# Interface mutations in an antibody Fv designed against a MYND-type domain-containing protein

The target was a MYND-type domain-containing protein from Agaricomycetidae.

Target sequence: MGKITDAEEQLKKAVSVRMENGPAYDAAVSVENLGQVHEVKGDLEEARRVRLSHPADIMVCGNYDCPGETFDRSQLLACSGCQSAFYCGRACQVKDWRARHKTFCKKRT

Starting Fv, numbered sequentially along each chain: VH: EVKLEESGGGLVQPGGSMKLSCAASGFSLNKIQVDWVRQSPEKGLEWVAEIEKKSKDFATNYAESVKGRFTISRDDSRSVVYLQMNNLKPEDTGIYYCTGVDFKYWGQGTTLTVSS VL: DIVLTQSPASLAVSLGQRATISCRASESVTLGDLIFLNWFQQKAGQPPKFLIYAGSNLNSGVPARFSGSGSGTDFSLIIHPVEEDDTAVYFCQQATLDSITFGGGTKLEIK

Here is the predicted structure of the unmutated complex.
Amino acid sequence: MGKITDAEEQLKKAVSVRMENGPAYDAAVSVENLGQVHEVKGDLEEARRVRLSHPADIMVCGNYDCPGETFDRSQLLACSGCQSAFYCGRACQVKDWRARHKTFCKKRT
Amino acid sequence: EVKLEESGGGLVQPGGSMKLSCAASGFSLNKIQVDWVRQSPEKGLEWVAEIEKKSKDFATNYAESVKGRFTISRDDSRSVVYLQMNNLKPEDTGIYYCTGVDFKYWGQGTTLTVSS
Amino acid sequence: DIVLTQSPASLAVSLGQRATISCRASESVTLGDLIFLNWFQQKAGQPPKFLIYAGSNLNSGVPARFSGSGSGTDFSLIIHPVEEDDTAVYFCQQATLDSITFGGGTKLEIK
Repeated sequence: MGKITDAEEQLKKAVSVRMENGPAYDAAVSVENLGQVHEVKGDLEEARRVRLSHPADIMVCGNYDCPGETFDRSQLLACSGCQSAFYCGRACQVKDWRARHKTFCKKRT
Repeated sequence: EVKLEESGGGLVQPGGSMKLSCAASGFSLNKIQVDWVRQSPEKGLEWVAEIEKKSKDFATNYAESVKGRFTISRDDSRSVVYLQMNNLKPEDTGIYYCTGVDFKYWGQGTTLTVSS
Repeated sequence: DIVLTQSPASLAVSLGQRATISCRASESVTLGDLIFLNWFQQKAGQPPKFLIYAGSNLNSGVPARFSGSGSGTDFSLIIHPVEEDDTAVYFCQQATLDSITFGGGTKLEIK
């Protein structure tokens, strides 16, 4: 729990700094990592809100193993279970599901 | 507003060739997988081909019924996907749709008629 | 390929009543809790419109009177209450990593 809180605070700082000064890709990665912290905390609505908060609709695929690209929201599909994680295709959704996301995913009501 | 628009359909004789185009507006095709789906009264909706984005090496896949005759390709600089159709058969007659983002977006379709 | 069998092939329903459309897959279209079964609506002269994804999730802008349910091989699309605007053909679709296939469609008419 303490490590998760520290990670969240460091990611909030990174998002703030990178949105103002850094490359768009690095900012988008920091936002995605913050979304994943909210998943670990069990707050899928906040994970969704954070991932959708990037002002320029510059996002990354939720499968970190995916090649480094930025996307706007219209180019991504939402997780079929929770609608709080976003992927560039079904293959990446399944890969992230198996590796990480299945532990945190809850059907959205 | 996201839109997909197919073009290039028409009447062609068996054994002929036709090239379809799919153009995007309101978003760029260059970072998404694009699929072609056709529709006929006899077979209903039938998946035809797919082409991946550059970061997935433009990998392609085809329905068995068109493999060897159809070629899907893309020009990301123009945000267009193509379907080159060779050795056309009457069974290829139908409305051809391009679709993107896991079938979330569809064009209006373009009609291909293969008839002697 | 996974065969999707829809029933009935056509359905006539009075305005305000309930329409139920079934889709059965020849093998499971799920991976754990992930469902790869979708529903499309197609009105005359138009392309298919994405209606429901992953068995039960409404696409943006779809009225709440549409609902989907099911898992494994058996899925249903329910429209209640049925309105005039719902006259269309409805297709189920599976899009697993191995293949993409569509059901034969169910034509819905309003009496």

All structures and binding outcomes were computed, and none was measured experimentally.

## The light-chain loops and heavy CDR-H3

The first design changed light asparagine 57 to tyrosine in CDR-L2, and predicted binding was stronger. The asparagine had hydrogen-bonded to target Gln83 and the backbone of target Ser80. The tyrosine instead bonded to the target backbone at Gly81 and Arg108 and lay against Gln83 and Arg108, probably benefiting from its longer reach and broad ring. In CDR-L1, the light Ile35 backbone gained a hydrogen bond to target Ser80, and light Leu31 replaced light Asp33 against target Trp97. This design became the reference, the baseline for further mutation and comparison.

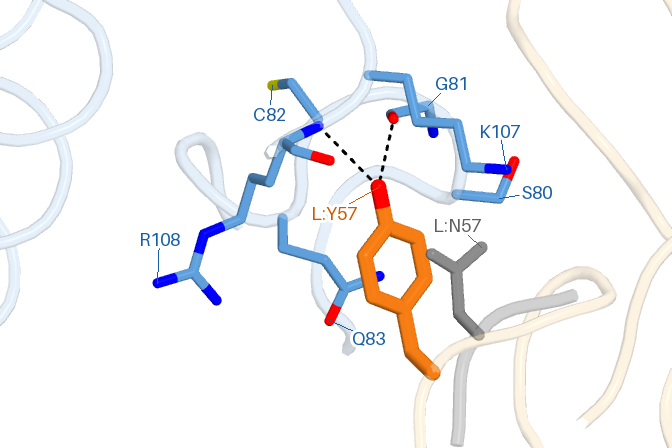
Light asparagine 57 (gray) to tyrosine (orange), with target residues including Ser80, Gly81, Gln83 and Arg108 in blue. Each close-up shows one of several predicted models, with close polar atoms joined by dashes; the description keeps to bonds found in a majority of the models.

Mutating heavy phenylalanine 103 to tryptophan in CDR-H3 made predicted affinity fall sharply. Either ring only grazed target Arg90, although light Tyr57 lost its hydrogen bond to the backbone of target Arg108. The local contacts did not explain so large a fall; the bulkier indole may have disturbed packing within the Fv.

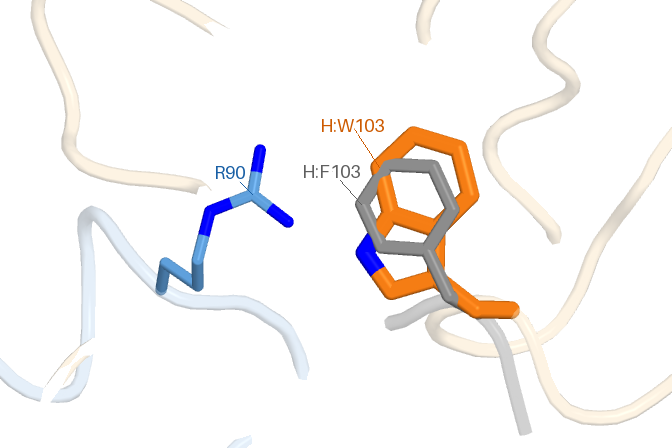
Heavy phenylalanine 103 to tryptophan, beside target Arg90.

Light phenylalanine 36 to methionine, in CDR-L1, was strongly disfavored by the calculation. The phenylalanine had rested on Val94 in a target helix. The mutant could not be placed reliably on the target, so its contacts were unknown, but a flexible chain may have been a poor substitute for a rigid ring.

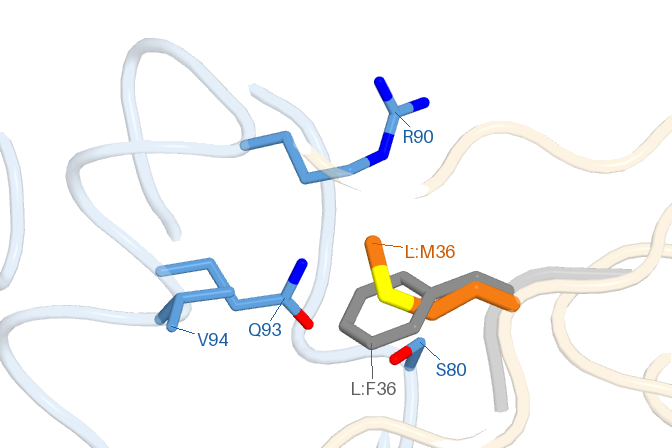
Light phenylalanine 36 to methionine, overlaid on the reference pose near target Arg90, Gln93 and Val94.

With light tyrosine 57 changed to serine, predicted binding was weaker. Serine made only marginal contact with target Ser80 and kept none of the tyrosine's interactions with target Gly81, Gln83 and Arg108. A salt bridge in the reference between heavy Lys53 and target Glu69 also disappeared. A hydroxyl on so short a side chain apparently could not span the gap, and the tyrosine was kept.

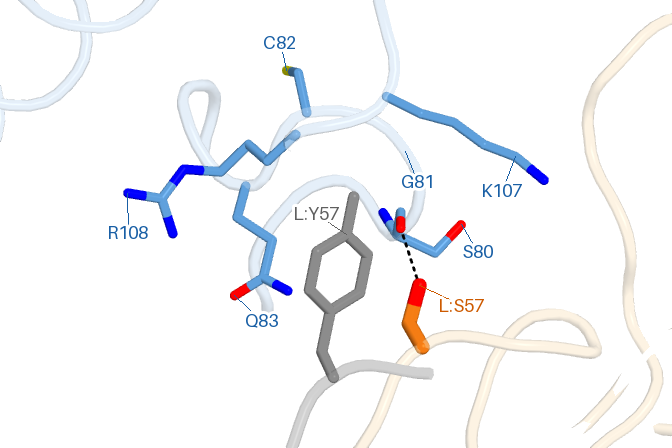
Light tyrosine 57 to serine, with target Ser80, Gly81, Gln83 and Arg108.

Changing light leucine 34 to serine in CDR-L1 caused a steep fall in predicted affinity. Leucine had lain against target Trp97, whereas the serine design gave no dependable model of the complex. The likely cost was the loss of nonpolar cover for the indole, and the leucine stayed.

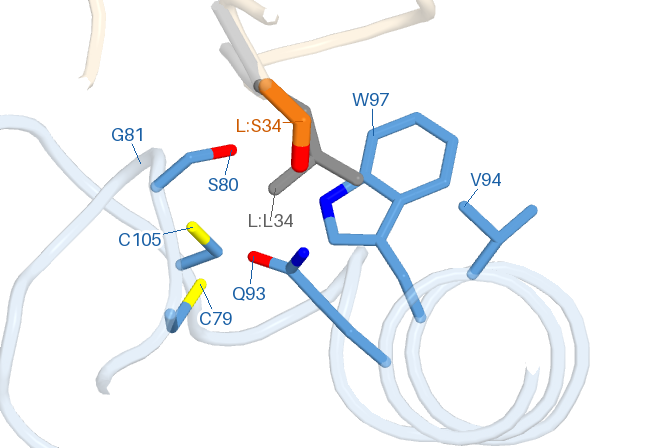
Light leucine 34 to serine, overlaid on the reference pose near target Gln93, Val94 and Trp97.

## Heavy CDR-H2 and light CDR-L1 and CDR-L2

Heavy lysine 53 to arginine, in CDR-H2, was favored by the calculation. Arginine preserved the salt bridge to target Glu69 and the contact with target Cys88, and it also reached target Phe71. Its flat guanidinium group plausibly suited a site where an acid adjoined an aromatic ring. This design, carrying light Tyr57 and heavy Arg53, became the reference.

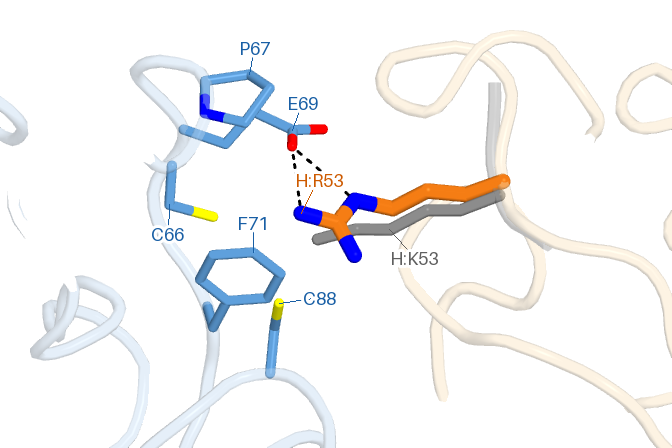
Heavy lysine 53 to arginine, with target Glu69, Phe71 and Cys88.

When light tyrosine 57 was returned to asparagine, predicted affinity fell. Hydrogen bonds to target Gln83 and the Ser80 backbone replaced those to the Gly81 and Arg108 backbones. Light Ile35 lost its bond to target Ser80, light Tyr53 switched its bond from the target Ala78 backbone to Gln83, and heavy Tyr105 eased away from target Ser74. Added packing of heavy Arg53 against target Glu69 evidently did not compensate.

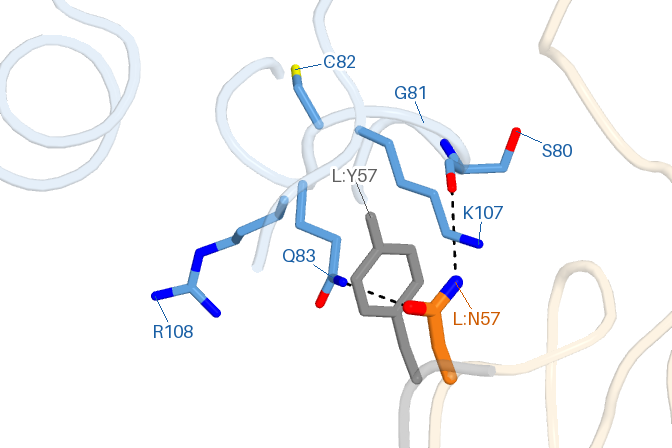
Light tyrosine 57 to asparagine, with target Ser80, Gly81, Gln83 and Arg108.

Predicted affinity rose on mutation of light aspartate 33 to glutamine in CDR-L1. The aspartate had only skimmed the target surface. Glutamine hydrogen-bonded to target Trp97 and the backbones of target Lys102 and Cys105, and it settled against Trp97 and Cys105. The longer amide, which can donate hydrogen bonds as a carboxylate cannot, probably fitted this site better. Although the light Thr96 backbone lost its bond to target Arg90, Gln33 joined light Tyr57 and heavy Arg53 in the new reference.

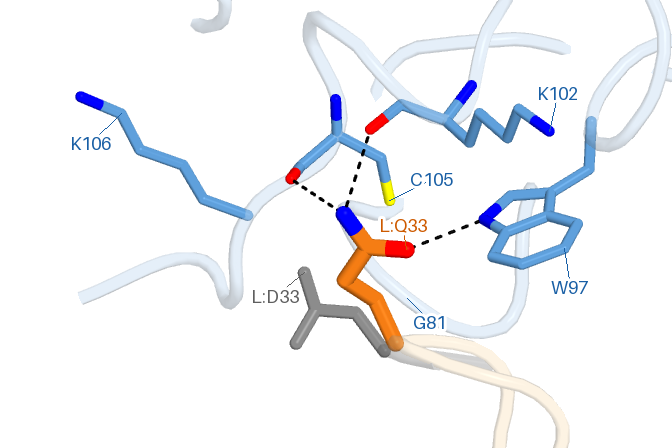
Light aspartate 33 to glutamine, with target Trp97, Lys102 and Cys105.

Light phenylalanine 36 to methionine was tried on this reference, and predicted binding was again much weaker. Methionine scarcely reached target Val94. Light Gln33 also lost its hydrogen bonds to target Trp97 and the Lys102 backbone, along with its packing against target Cys105. This suggested that the ring both covered target Val94 and helped hold CDR-L1 in position.

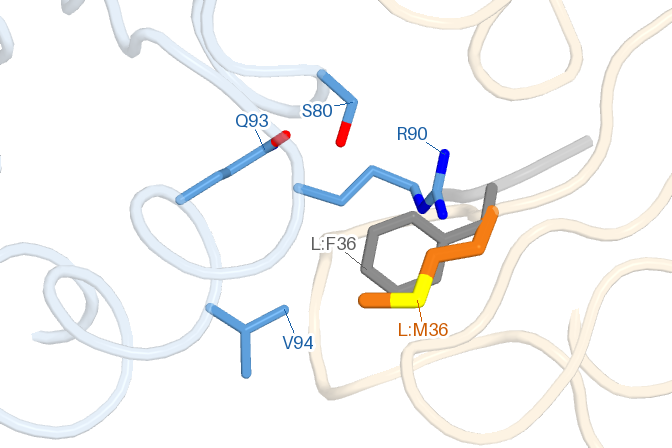
Light phenylalanine 36 to methionine, with target Ser80, Arg90, Gln93 and Val94.

Changing light serine 56 to aspartate in CDR-L2 left predicted affinity about the same. A hydrogen bond to target Lys107 became a salt bridge, whose benefit may have been offset by the cost of stripping water from the charges. The serine was retained.

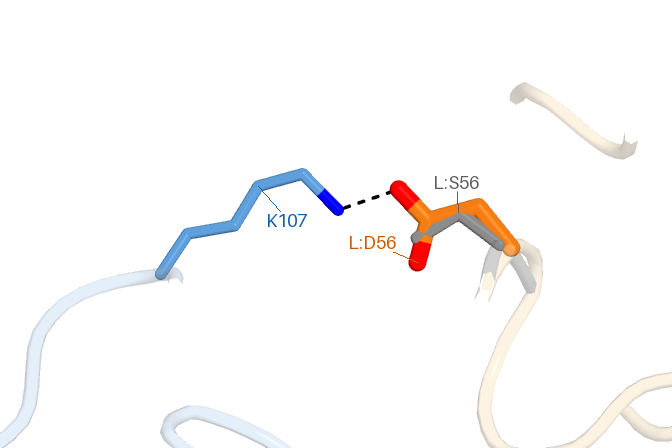
Light serine 56 to aspartate, beside target Lys107.

## The heavy-chain loops and light CDR-L2

The calculation neither favored nor disfavored heavy valine 101 to threonine in CDR-H3. The similarly shaped threonine kept valine's contact with target Gln75, touched target Leu76 and hydrogen-bonded to the backbone of target Ser74. The new bond perhaps only repaid the removal of a hydroxyl from water, and the mutation was not carried forward.

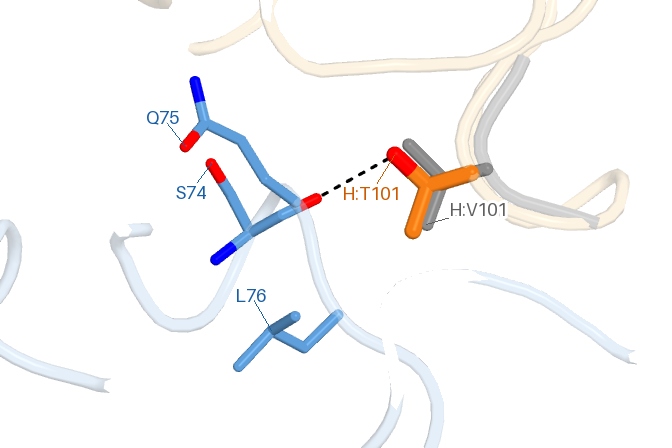
Heavy valine 101 to threonine, with target Ser74, Gln75 and Leu76.

Heavy arginine 53 to histidine weakened predicted binding. Histidine lost the salt bridge to target Glu69 and the contact with target Phe71, and it only brushed target Cys88. Being shorter and mostly neutral, it probably lacked both the reach and the charge for this site. The light Thr96 backbone regained its bond to target Arg90, but the arginine design remained the reference.

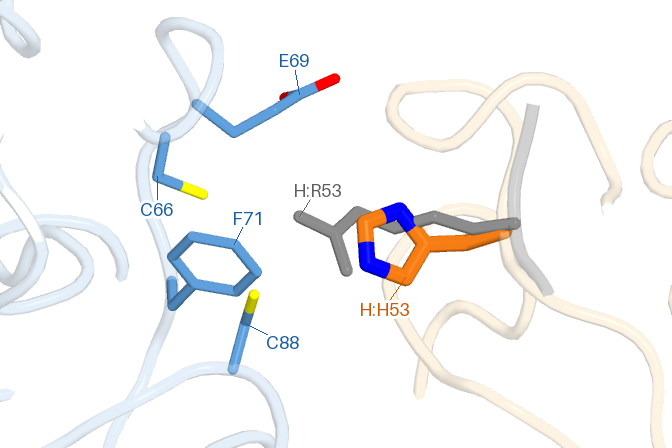
Heavy arginine 53 to histidine, with target Glu69, Phe71 and Cys88.

Light tyrosine 57 to asparagine, now in the presence of light Gln33, was once more disfavored by the calculation. Asparagine bonded to and lay against target Gln83 but lacked the tyrosine's links to target Gly81 and Arg108. Light Gln33 also lost its hydrogen bonds to target Trp97 and the Lys102 backbone, suggesting that the tyrosine helped seat the neighboring loop.

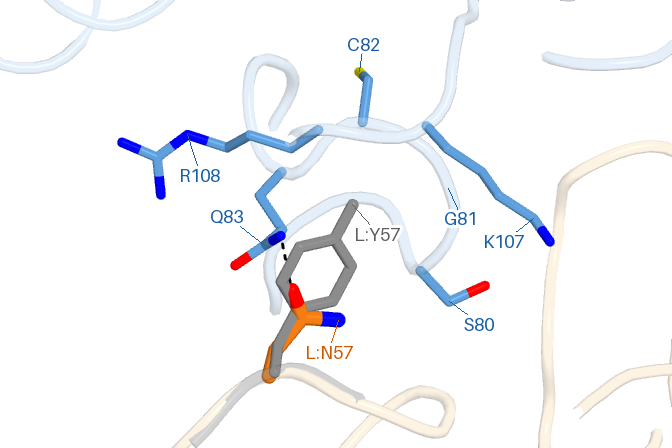
Light tyrosine 57 to asparagine, near target Gly81, Gln83 and Arg108.

After mutation of heavy serine 55 to tyrosine in CDR-H2, predicted binding was essentially unchanged. Both residues contacted target Pro67, and the tyrosine exchanged the serine's hydrogen bond to target Glu69 for packing against it. The trade appeared even, and the serine was kept.

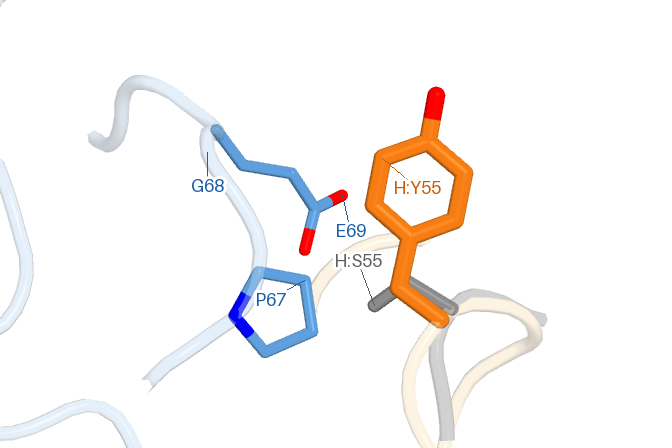
Heavy serine 55 to tyrosine, with target Pro67, Gly68 and Glu69.

Heavy tyrosine 105 to phenylalanine, in CDR-H3, made no clear difference to predicted affinity. Each ring had only glancing contact with target Ser74, so the hydroxyl seemed to contribute little. The reference was unchanged.

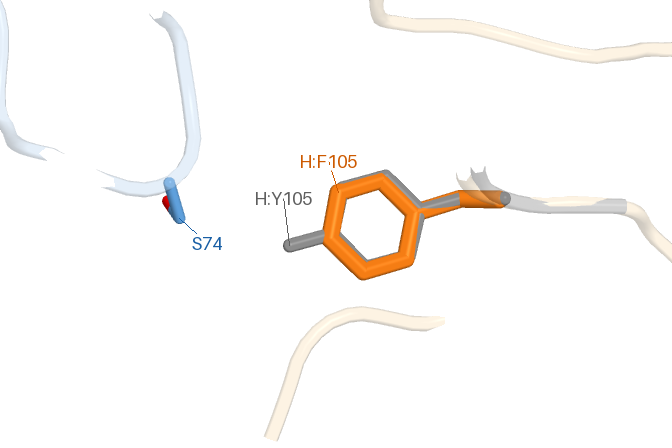
Heavy tyrosine 105 to phenylalanine, beside target Ser74.

## The whole interface

The best design combined light asparagine 57 to tyrosine, heavy lysine 53 to arginine and light aspartate 33 to glutamine. Its predicted binding was much stronger than that of the starting Fv, and its interface was modelled with confidence.

Final Fv: VH: EVKLEESGGGLVQPGGSMKLSCAASGFSLNKIQVDWVRQSPEKGLEWVAEIERKSKDFATNYAESVKGRFTISRDDSRSVVYLQMNNLKPEDTGIYYCTGVDFKYWGQGTTLTVSS VL: DIVLTQSPASLAVSLGQRATISCRASESVTLGQLIFLNWFQQKAGQPPKFLIYAGSYLNSGVPARFSGSGSGTDFSLIIHPVEEDDTAVYFCQQATLDSITFGGGTKLEIK

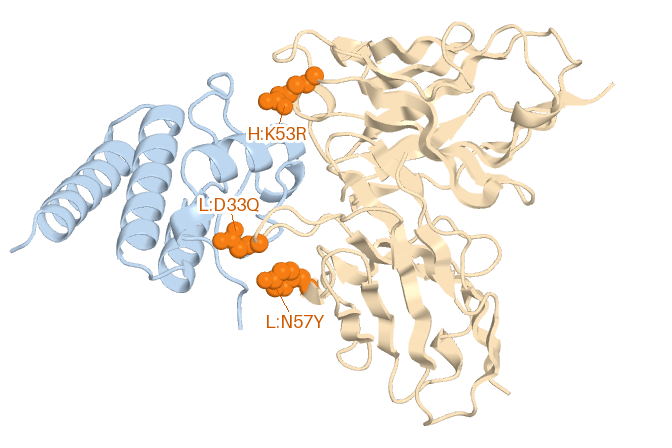
The final complex, with the target pale blue, the Fv pale orange and the side chains that differ from the start as orange spheres.

Against target Val94 and Trp97, the predictions favored nonpolar side chains in CDR-L1: a ring at light 36 and leucine at light 34, flanked by a neutral hydrogen-bond donor, glutamine, at light 33. They preferred tyrosine at light 57, where it reached the target backbone at Gly81 and Arg108. At heavy 53 they preferred arginine, a long, flat-ended cation that engaged both target Glu69 and Phe71. The modelled interface also included a salt bridge from heavy Asp102 to target Arg90 and heavy CDR-H1 contacts around target Gln75, although no mutation probed those residues.

The calculation was largely indifferent to a salt bridge at light 56, an added hydrogen bond at heavy 101, a ring at heavy 55 and removal of the hydroxyl at heavy 105. It favored avoiding short polar residues at light 34 and 57, methionine at light 36, histidine at heavy 53 and the added bulk of tryptophan at heavy 103.